Scientist: We start from an antibody Fv against the bacterial thiamine biosynthesis protein ThiS.

Target: MVRINGQDCEKTGISVSDYLEQENYNVKHIVVEYNLEIIPKERYAQTILKDGDEVEIVSFMGGGSK

Starting design: VH: QVQLVQSGAEVKKPGASVKVSCKASGYNFAELVLNWVRQATGQGLEWMGWMAVGDGIAGYAQKFQGRVTMTRNTSISTAYMELSSLRSEDTAVYYCARAQEPGEGEDDDDSYVWGQGTTVTVSS VL: QSVLTQPPSVSAAPGQKVTISCSGSSSNIGASDVYWYQQLPGTAPKLLIYSNNKRASGIPDRFSGSKSGTSATLGITGLQTGDEADYYCGTKDKKQLGAVVFGGGTKLTVL

The two are predicted to dock like this:
């Protein structure tokens, strides 16, 4: 089980990138905290969700991306 | 190997602003998440905030919300921290620092690096 | 002051062992990995320990770290005069996105 935004999910084995796509997030407007570490979007595809992981996905309006 | 090189010492008057730079080299700048930390003379470390420099998104410690702005210029691999409305208690050494799990192809040694520090003196 | 509690100072003779404690809460040490920094006089902090108990590159094995519950410990054996420094623990804090908290620092004196 992976805990995502406080909810336990059966999402082990997929990437953060896959999860965001499945859940229709706009990656330009979010930040991901993976096990209490902010991860840059360049690492979403290589970050594989594992049993016991805790993920926070936070939306920000008007993010500072160029 | 990531190296973080900061701008030189600054002397400011109360009410002014200071902008400290932190140039990164040796890595893909867009993968960095940088923290800013300050240390007043004879005191401990105080966290100011973080920036995911590729995304340009930042989060600030509550104490500094409204006074601190973190920015970057990706074309020169440089991050900035600007602190406004300076007071004498803002006199400190300001550090940029990386503390991230290593990405693909990165050495563990390059994942935990501090800049050399920038002394900011606010004279009353 | 500091969110994490460390003793303000410790001391021991060359060749001896010291431990430096770091006490926190369920929102910080209890939720996240602990790292330790050494700060020699006039220099930037340098990483000693990350992921609770892993030594940074170039750090001799006489430095060790551990974590239990909401507390962490830095151990230093075979003390040398060059070990005189301030030592800080740090970790993430669940209370704010991306937040980092530090201990107040411990001054080690080698007598």
């Amino acid at each position: 089980m992976v805990r995502i935004n406080g909810q336990d999910c059966e999402k082990t084995g997929i990437s953060v990138s896959d999860y965001l796509e499945q859940e229709n997030y706009n990656v330009k407007h979010i930040v991901v905290e993976y096990n209490l570490e902010i991860i840059p979007k360049e690492r979403y595809a290589q970050t594989i969700l594992k049993d016991g992981d805790e993920v926070e996905i936070v939306s920000f309006m008007g993010g500072g991306s160029k | 190997q990531v190296q973080l090189v900061q701008s030189g010492a600054e002397v400011k008057k109360p009410g002014a602003s200071v902008k400290v730079s932190c140039k990164a080299s040796g890595y893909n700048f867009a993968e960095l998440v940088l923290n800013w930390v300050r240390q007043a003379t004879g005191q401990g470390l105080e966290w100011m905030g973080w920036m995911a420099v590729g995304d340009g998104i930042a989060g600030y410690a509550q104490k500094f919300q409204g006074r601190v702005t973190m920015t970057r210029n990706t074309s020169i691999s440089t991050a900035y921290m600007e602190l406004s409305s300076l007071r004498s208690e803002d006199t400190a050494v300001y550090y940029c620092a990386r503390a991230q799990e290593p990405g693909e192809g990165e050495d563990d040694d390059d994942s935990y690096v501090w800049g050399q520090g920038t002394t900011v003196t606010v004279s009353s | 002051q500091s969110v994490l509690t460390q003793p303000p100072s410790v001391s021991a003779a060359p060749g001896q062992k010291v431990t430096i404690s770091c006490s926190g809460s369920s929102s910080n040490i209890g939720a996240s990995d602990v790292y330790w920094y050494q700060q020699l006089p006039g220099t930037a902090p340098k990483l000693l320990i990350y992921s609770n108990n892993k030594r940074a590159s170039g750090i001799p094995d006489r430095f060790s770290g551990s974590k239990s519950g909401t507390s962490a410990t830095l151990g230093i054996t075979g003390l040398q005069t060059g070990d005189e420094a301030d030592y800080y623990c740090g970790t993430k804090d669940k209370k704010q996105l991306g937040a980092v908290v530090f201990g107040g620092g411990t001054k080690l004196t080698v007598l």

How does it sit?

Colleague: The structures and binding changes here all come from computation, not measurement. Numbering runs sequentially along each chain. Heavy-chain Trp50 and Ile57 and light-chain Leu97 cover a hydrophobic patch formed by target Val31, Ile38, Val58 and Phe60. Light-chain Lys92 and Lys94 lie against target Leu36, and heavy-chain Glu106 forms a salt bridge with target Arg43.

Scientist: What happens with heavy-chain D55E, E101N and S111G?

Colleague: Predicted affinity falls. Heavy-chain Asp55 originally touches target Lys41, the Glu101 backbone hydrogen-bonds to target Glu37 and Arg43, and Ser111 has no steady contact. The mutant cannot be placed reliably, so the cause is unclear.

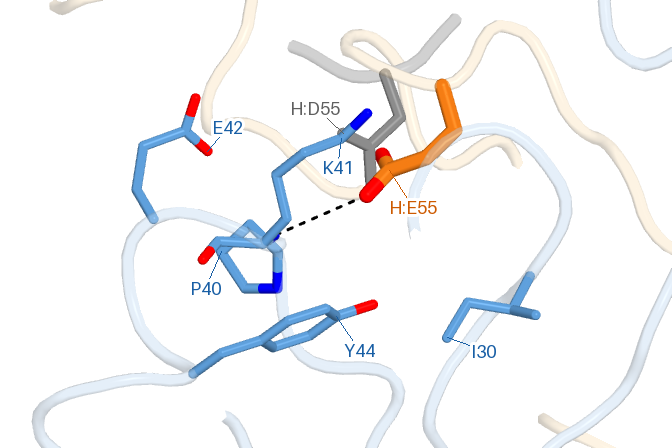
Heavy-chain D55E near target Lys41 and Glu42, with the old side chain gray, the new one orange and target residues blue. Only one of the repeated predictions is pictured each time, with dashes for its possible hydrogen bonds; the description keeps to bonds found in a majority of the models.

Scientist: And heavy-chain W50V with E106D?

Colleague: The pair is predicted to destabilize the complex greatly, and no dependable pose emerges. Both swaps shorten side chains, so they may lose the tryptophan's packing on target Val31 and Ile38, the glutamate's reach to target Arg43, or both.

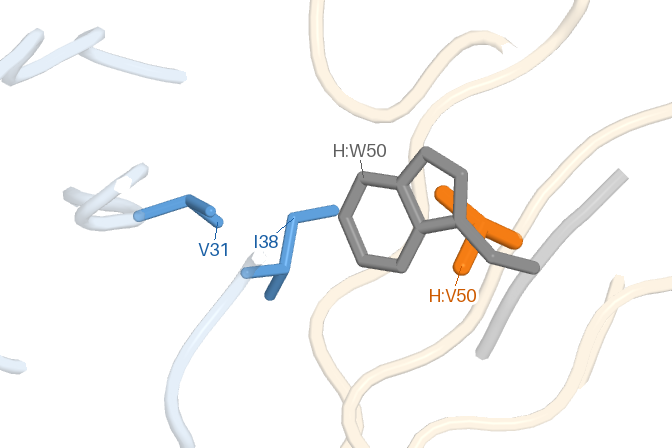
Heavy-chain W50V beside target Val31 and Ile38.

Scientist: What about heavy-chain G103L with light-chain K94R?

Colleague: Predicted binding is stronger, and this becomes the working design. Where glycine only grazes target Arg43, leucine rests on it and on target Pro40. The light-chain arginine keeps the contact with target Leu36 and adds a salt bridge to target Glu54. Elsewhere, light-chain Lys92 pairs with target Glu37, and the backbone hydrogen bond to Arg43 passes from heavy-chain Glu101 to Glu104. Both packing and charge pairing may contribute.

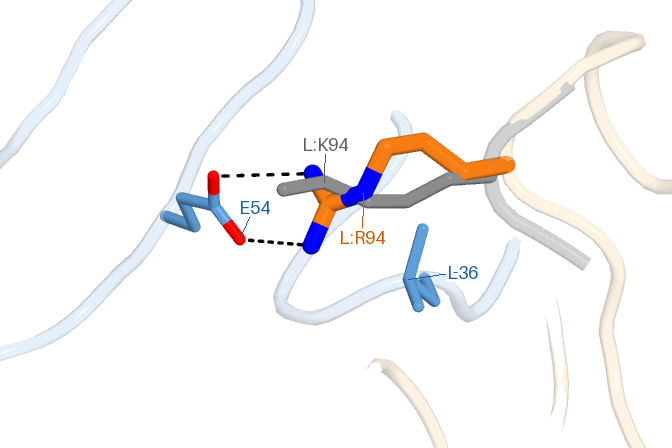
Light-chain K94R with target Leu36 and Glu54.

Scientist: Suppose we add heavy-chain E31D and light-chain G98F.

Colleague: That is predicted to be strongly deleterious. In the working design, heavy-chain Glu31 touches target Glu42 and pairs with target Arg43, while the light-chain Gly98 backbone bonds to target Glu33. A phenyl ring might crowd that close approach, but this mutant has no trustworthy pose to check.

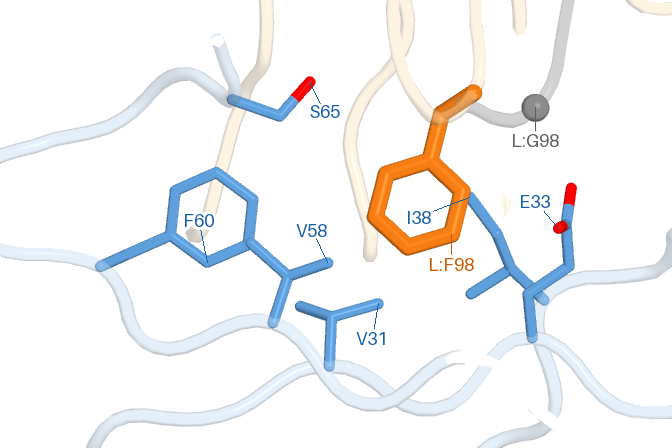
Light-chain G98F among target Val31, Glu33 and Ile38.

Scientist: How about heavy-chain E31R, I57V and E104R?

Colleague: Predicted affinity falls sharply. Replacing the glutamates removes a salt bridge and a backbone hydrogen bond to target Arg43. The pose shifts, and light-chain Lys92 loses its bridge to target Glu37, although the valine keeps target Val31 and adds Phe60. Two new positive charges near an arginine are a plausible cause.

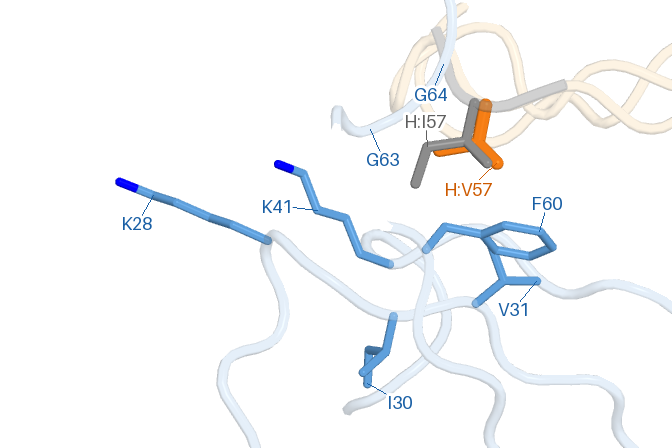
Heavy-chain I57V near target Val31 and Phe60.

Scientist: And heavy-chain E31D with light-chain S32Y and L97I?

Colleague: Predicted binding is weaker. The aspartate still pairs with target Arg43 but leaves Glu42, and the tyrosine packs against target Leu36 and hydrogen-bonds to Glu33. However, the isoleucine gives up target Glu33 and Phe60, and light-chain Gly98 loses its backbone bond. Those losses may outweigh the gains.

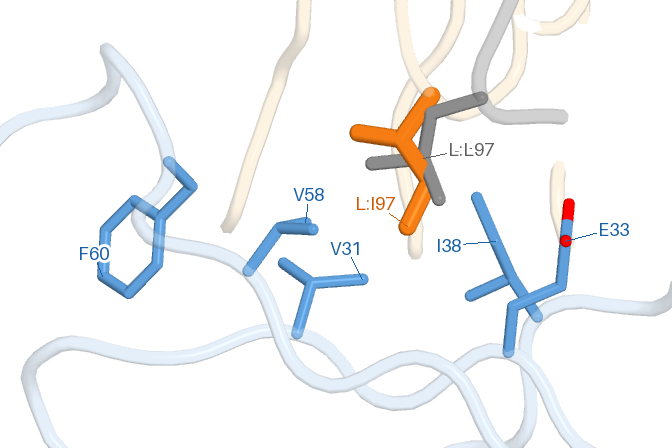
Light-chain L97I with target Val31, Glu33, Ile38, Val58 and Phe60.

Scientist: What do heavy-chain I57A and L103E do?

Colleague: They are predicted to destabilize the complex. The glutamate gains a salt bridge to target Arg43 but drops leucine's contact with Pro40, while alanine only brushes target Val31, where isoleucine packs. Heavy-chain Glu104 and light-chain Lys92 also lose their polar contacts. One new charge pair apparently cannot make up for all that.

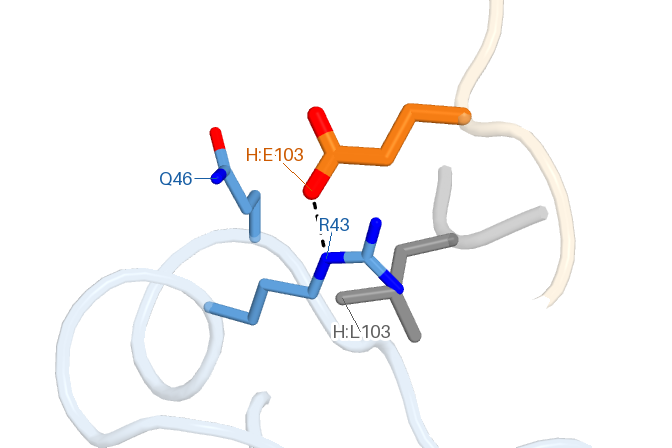
Heavy-chain L103E by target Arg43 and Gln46, with the old binder laid onto the new pose.

Scientist: Take heavy-chain I57V with light-chain S32N and K92N.

Colleague: This mutant is predicted to be deleterious. Both asparagines lie against target Leu36, and light-chain Asn92 bonds to its backbone, but lysine's salt bridge to target Glu37 disappears. The valine trades target Val31 for Phe60, and heavy-chain Glu104 releases target Arg43. No single swap can be blamed.

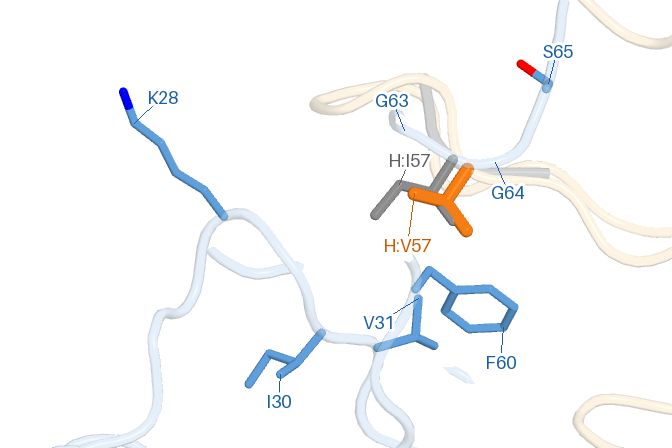
Heavy-chain I57V with target Val31, Phe60 and Gly63.

Scientist: What about heavy-chain E31I and L103Q with light-chain R94T?

Colleague: Predicted affinity falls. Isoleucine touches target Glu42 and Arg43, and threonine stays on target Leu36, but the salt bridges their predecessors make to target Arg43 and Glu54 are gone. Glutamine hydrogen-bonds to Arg43 while leaving target Pro40. These neutral contacts seem an insufficient exchange.

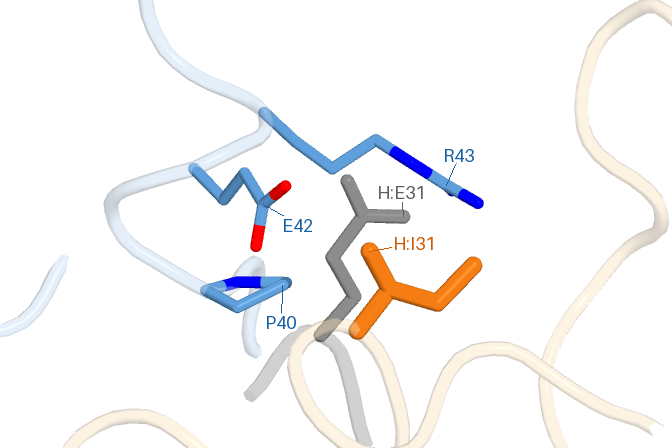
Heavy-chain E31I beside target Pro40, Glu42 and Arg43.

Scientist: And light-chain L97I alone?

Colleague: Binding is predicted to be weaker. Isoleucine keeps target Glu33 and Val58 and picks up Glu56, but loses Val31, Ile38 and Phe60. The bridge from heavy-chain Glu106 to target Arg43 also goes. The two side chains are the same size, so shape probably matters: branching nearer the backbone seems to fit this patch less well.

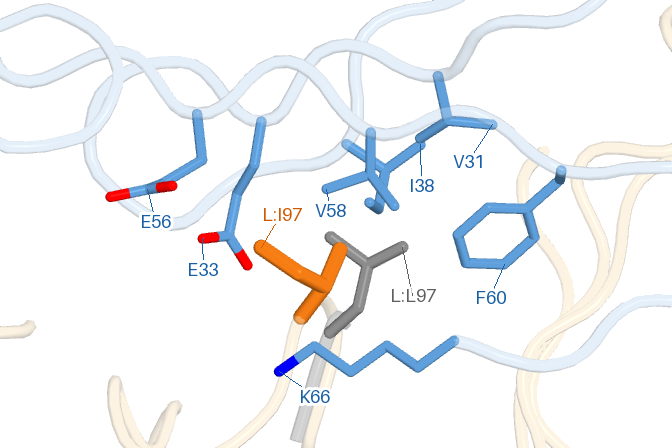
Light-chain L97I among target Val31, Ile38, Glu56, Val58 and Phe60.

Scientist: What does heavy-chain E106W do?

Colleague: It is predicted to be neutral, and is not carried forward. The salt bridge to target Arg43 gives way to packing on Pro40 and Arg43. Heavy-chain Leu103 moves from Arg43 toward target Tyr34, and heavy-chain Glu104 loses its backbone bond. Aromatic rings often suit proline and arginine, which may offset the losses.

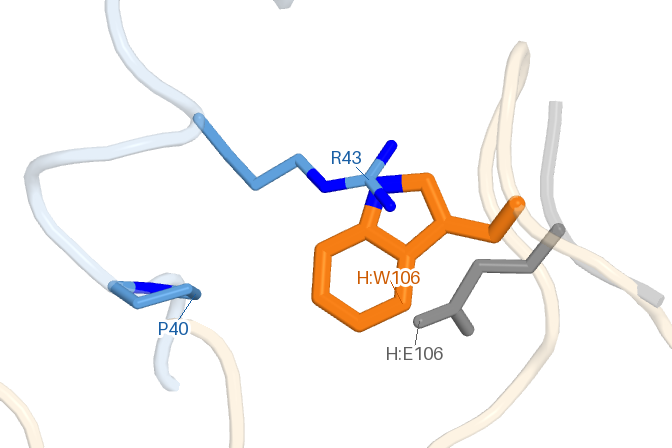
Heavy-chain E106W with target Pro40 and Arg43.

Scientist: And light-chain S32Y by itself?

Colleague: Predicted binding is much weaker. Serine just skims target Leu36, and the mutant yields no reliable pose. Tyrosine does fit when accompanied by heavy-chain E31D and light-chain L97I, so bulk alone does not explain this.

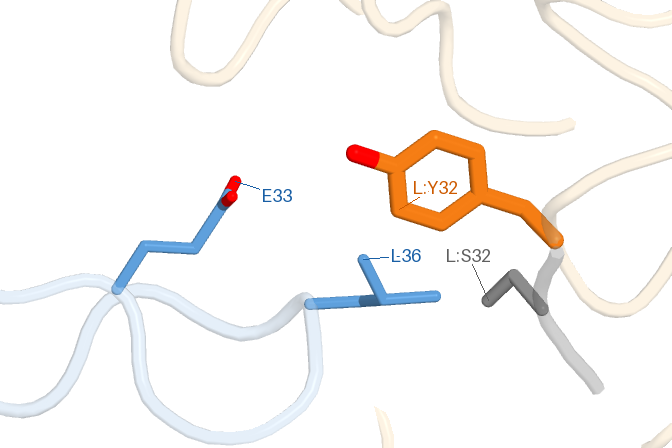
Light-chain S32Y near target Glu33 and Leu36.

Scientist: How does light-chain K92H fare?

Colleague: It is predicted to stabilize the complex, and joins the working design. Histidine keeps target Leu36 and packs against Glu37 in place of the salt bridge. Heavy-chain Val33 gains target Pro40, and target Arg43 regains the heavy-chain Glu101 backbone while losing heavy-chain Glu31 and Glu104. The ring's fit may count for more than lysine's charge.

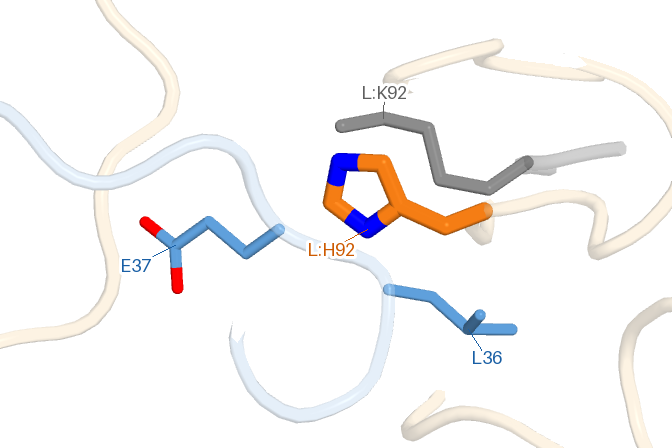
Light-chain K92H beside target Leu36 and Glu37.

Scientist: What about heavy-chain A52L, I57V and A99F?

Colleague: Predicted affinity rises, so all three stay. Leucine reaches target Pro40, where alanine has no steady contact. Valine keeps target Phe60 but loses Val31, and phenylalanine, like the alanine it replaces, hardly meets target Glu37. Neighbouring heavy-chain Gln100 now bonds to Glu37 and lies against target Arg43. Covering the proline may help, though no mutant isolates it.

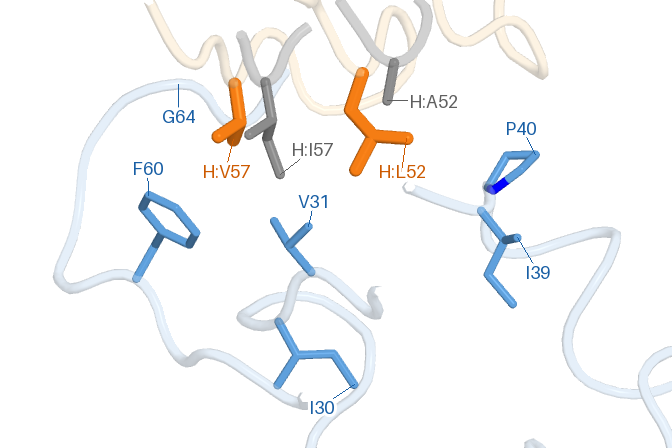
Heavy-chain I57V and A52L with target Val31, Pro40 and Phe60.

Scientist: And heavy-chain E31K, F99R and L103W?

Colleague: Together they are predicted to be severely deleterious. Beforehand, the glutamate sits against target Glu42, the phenylalanine grazes target Glu37, and the leucine rests on target Arg43 and Gln46. Extra positive charge or bulk near Arg43 could be responsible, but the mutant's placement is too uncertain to tell.

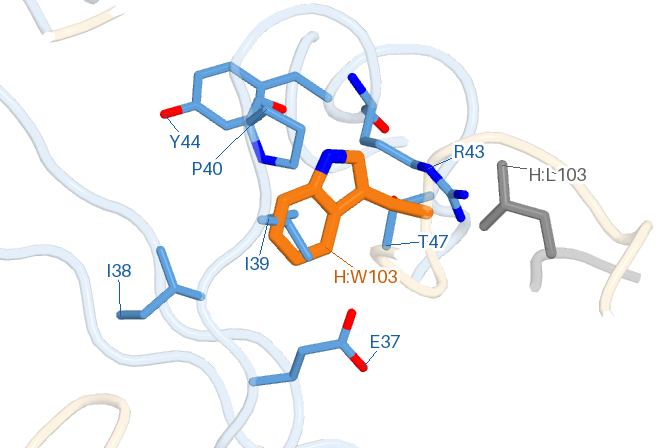
Heavy-chain L103W near target Pro40 and Arg43, with the mutant laid onto the earlier design's pose.

Scientist: What happens with heavy-chain D55E and E101K?

Colleague: The pair is predicted to be beneficial and enters the working design. Heavy-chain Glu55 preserves aspartate's salt bridge to target Lys41. Heavy-chain Lys101 keeps the backbone bonds to target Glu37 and Arg43 while removing a negative charge beside Glu37, though heavy-chain Gln100 loses its hydrogen bond. Relieved repulsion is only a tentative reason: the earlier mutant with D55E and E101N also removes that charge, yet fares worse, albeit with S111G and a different background.

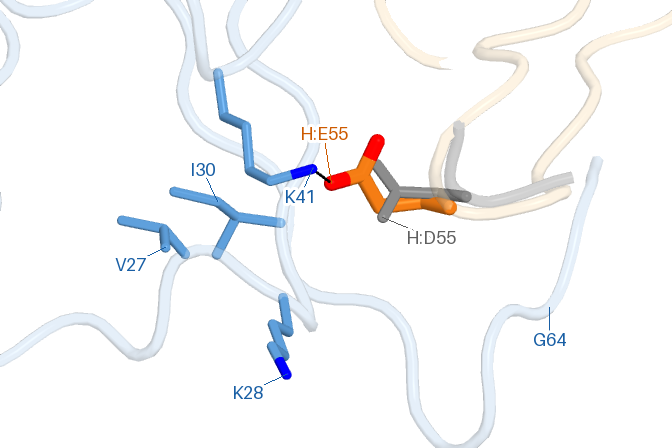
Heavy-chain D55E near target Lys28 and Lys41.

Scientist: How about heavy-chain A58W with L103E?

Colleague: Predicted affinity falls. Unlike alanine, tryptophan engages the target's tail, packing on Gly63 and Gly64 and making backbone bonds with Gly63 and Ser65. Glutamate retains leucine's contacts and adds a salt bridge to target Arg43. The contacts do not explain the decline.

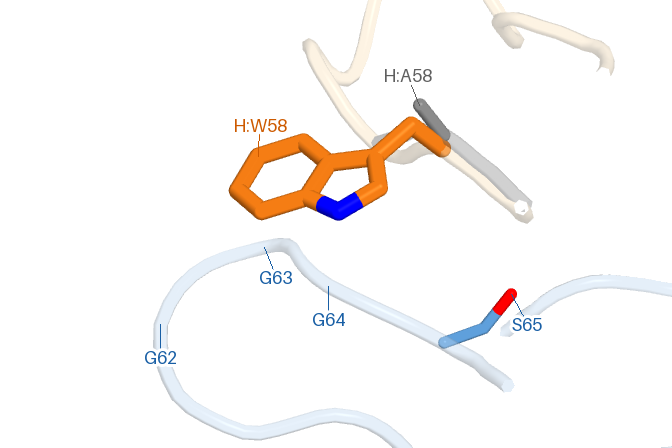
Heavy-chain A58W alongside target Gly62, Gly63, Gly64 and Ser65.

Scientist: And heavy-chain E31N?

Colleague: Predicted binding is essentially unchanged, so the working design stands. Asparagine still touches target Glu42, without the like-charge pairing, and heavy-chain Gln100 regains its bond to target Glu37. Neither brings a clear benefit.

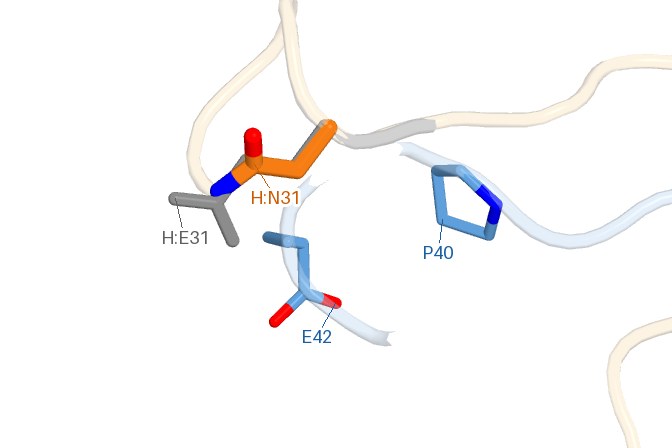
Heavy-chain E31N beside target Pro40 and Glu42.

Scientist: Which design is best overall?

Colleague: The one carrying heavy-chain A52L, D55E, I57V, A99F, E101K and G103L with light-chain K92H and K94R. Its predicted binding is far stronger than at the start, and its interface is modelled with confidence.

Final design: VH: QVQLVQSGAEVKKPGASVKVSCKASGYNFAELVLNWVRQATGQGLEWMGWMLVGEGVAGYAQKFQGRVTMTRNTSISTAYMELSSLRSEDTAVYYCARFQKPLEGEDDDDSYVWGQGTTVTVSS VL: QSVLTQPPSVSAAPGQKVTISCSGSSSNIGASDVYWYQQLPGTAPKLLIYSNNKRASGIPDRFSGSKSGTSATLGITGLQTGDEADYYCGTHDRKQLGAVVFGGGTKLTVL

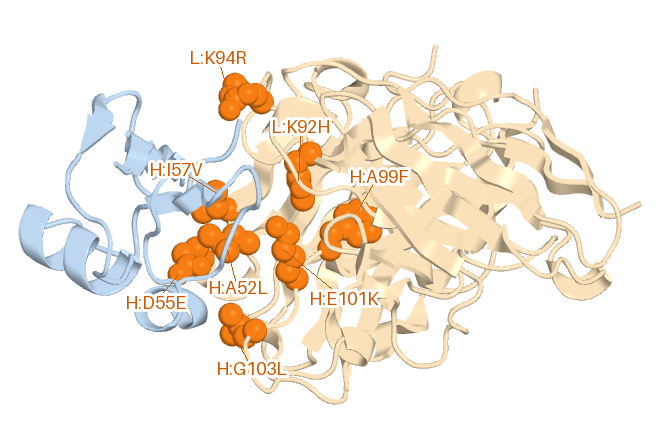
The whole final complex, with the target pale blue, the binder pale orange and side chains that differ from the start as orange spheres.

Scientist: So what does this target want from a binder?

Colleague: The predictions favor well-shaped hydrophobic cover: heavy-chain Trp50 and light-chain Leu97 over target Val31 and Ile38, heavy-chain Val57 on target Phe60, and heavy-chain Val33 and Leu52 on target Pro40. Around target Leu36, they favor light-chain His92 and Arg94, the latter also reaching target Glu54.

Acidic heavy-chain Glu55 and Glu106 meet target Lys41 and Arg43, although tryptophan serves about equally at 106. Heavy-chain Leu103 adds packing on Arg43, and the backbones of heavy-chain Lys101 and light-chain Gly98 supply hydrogen bonds.

The clearest swaps to avoid are light-chain L97I and S32Y, each predicted to be deleterious alone. Combined mutants argue less certainly against shrinking heavy-chain Trp50, enlarging light-chain Gly98, or placing a positive charge at heavy-chain 31 or glutamate at heavy-chain 103. Extra contacts, even salt bridges, do not guarantee higher predicted affinity.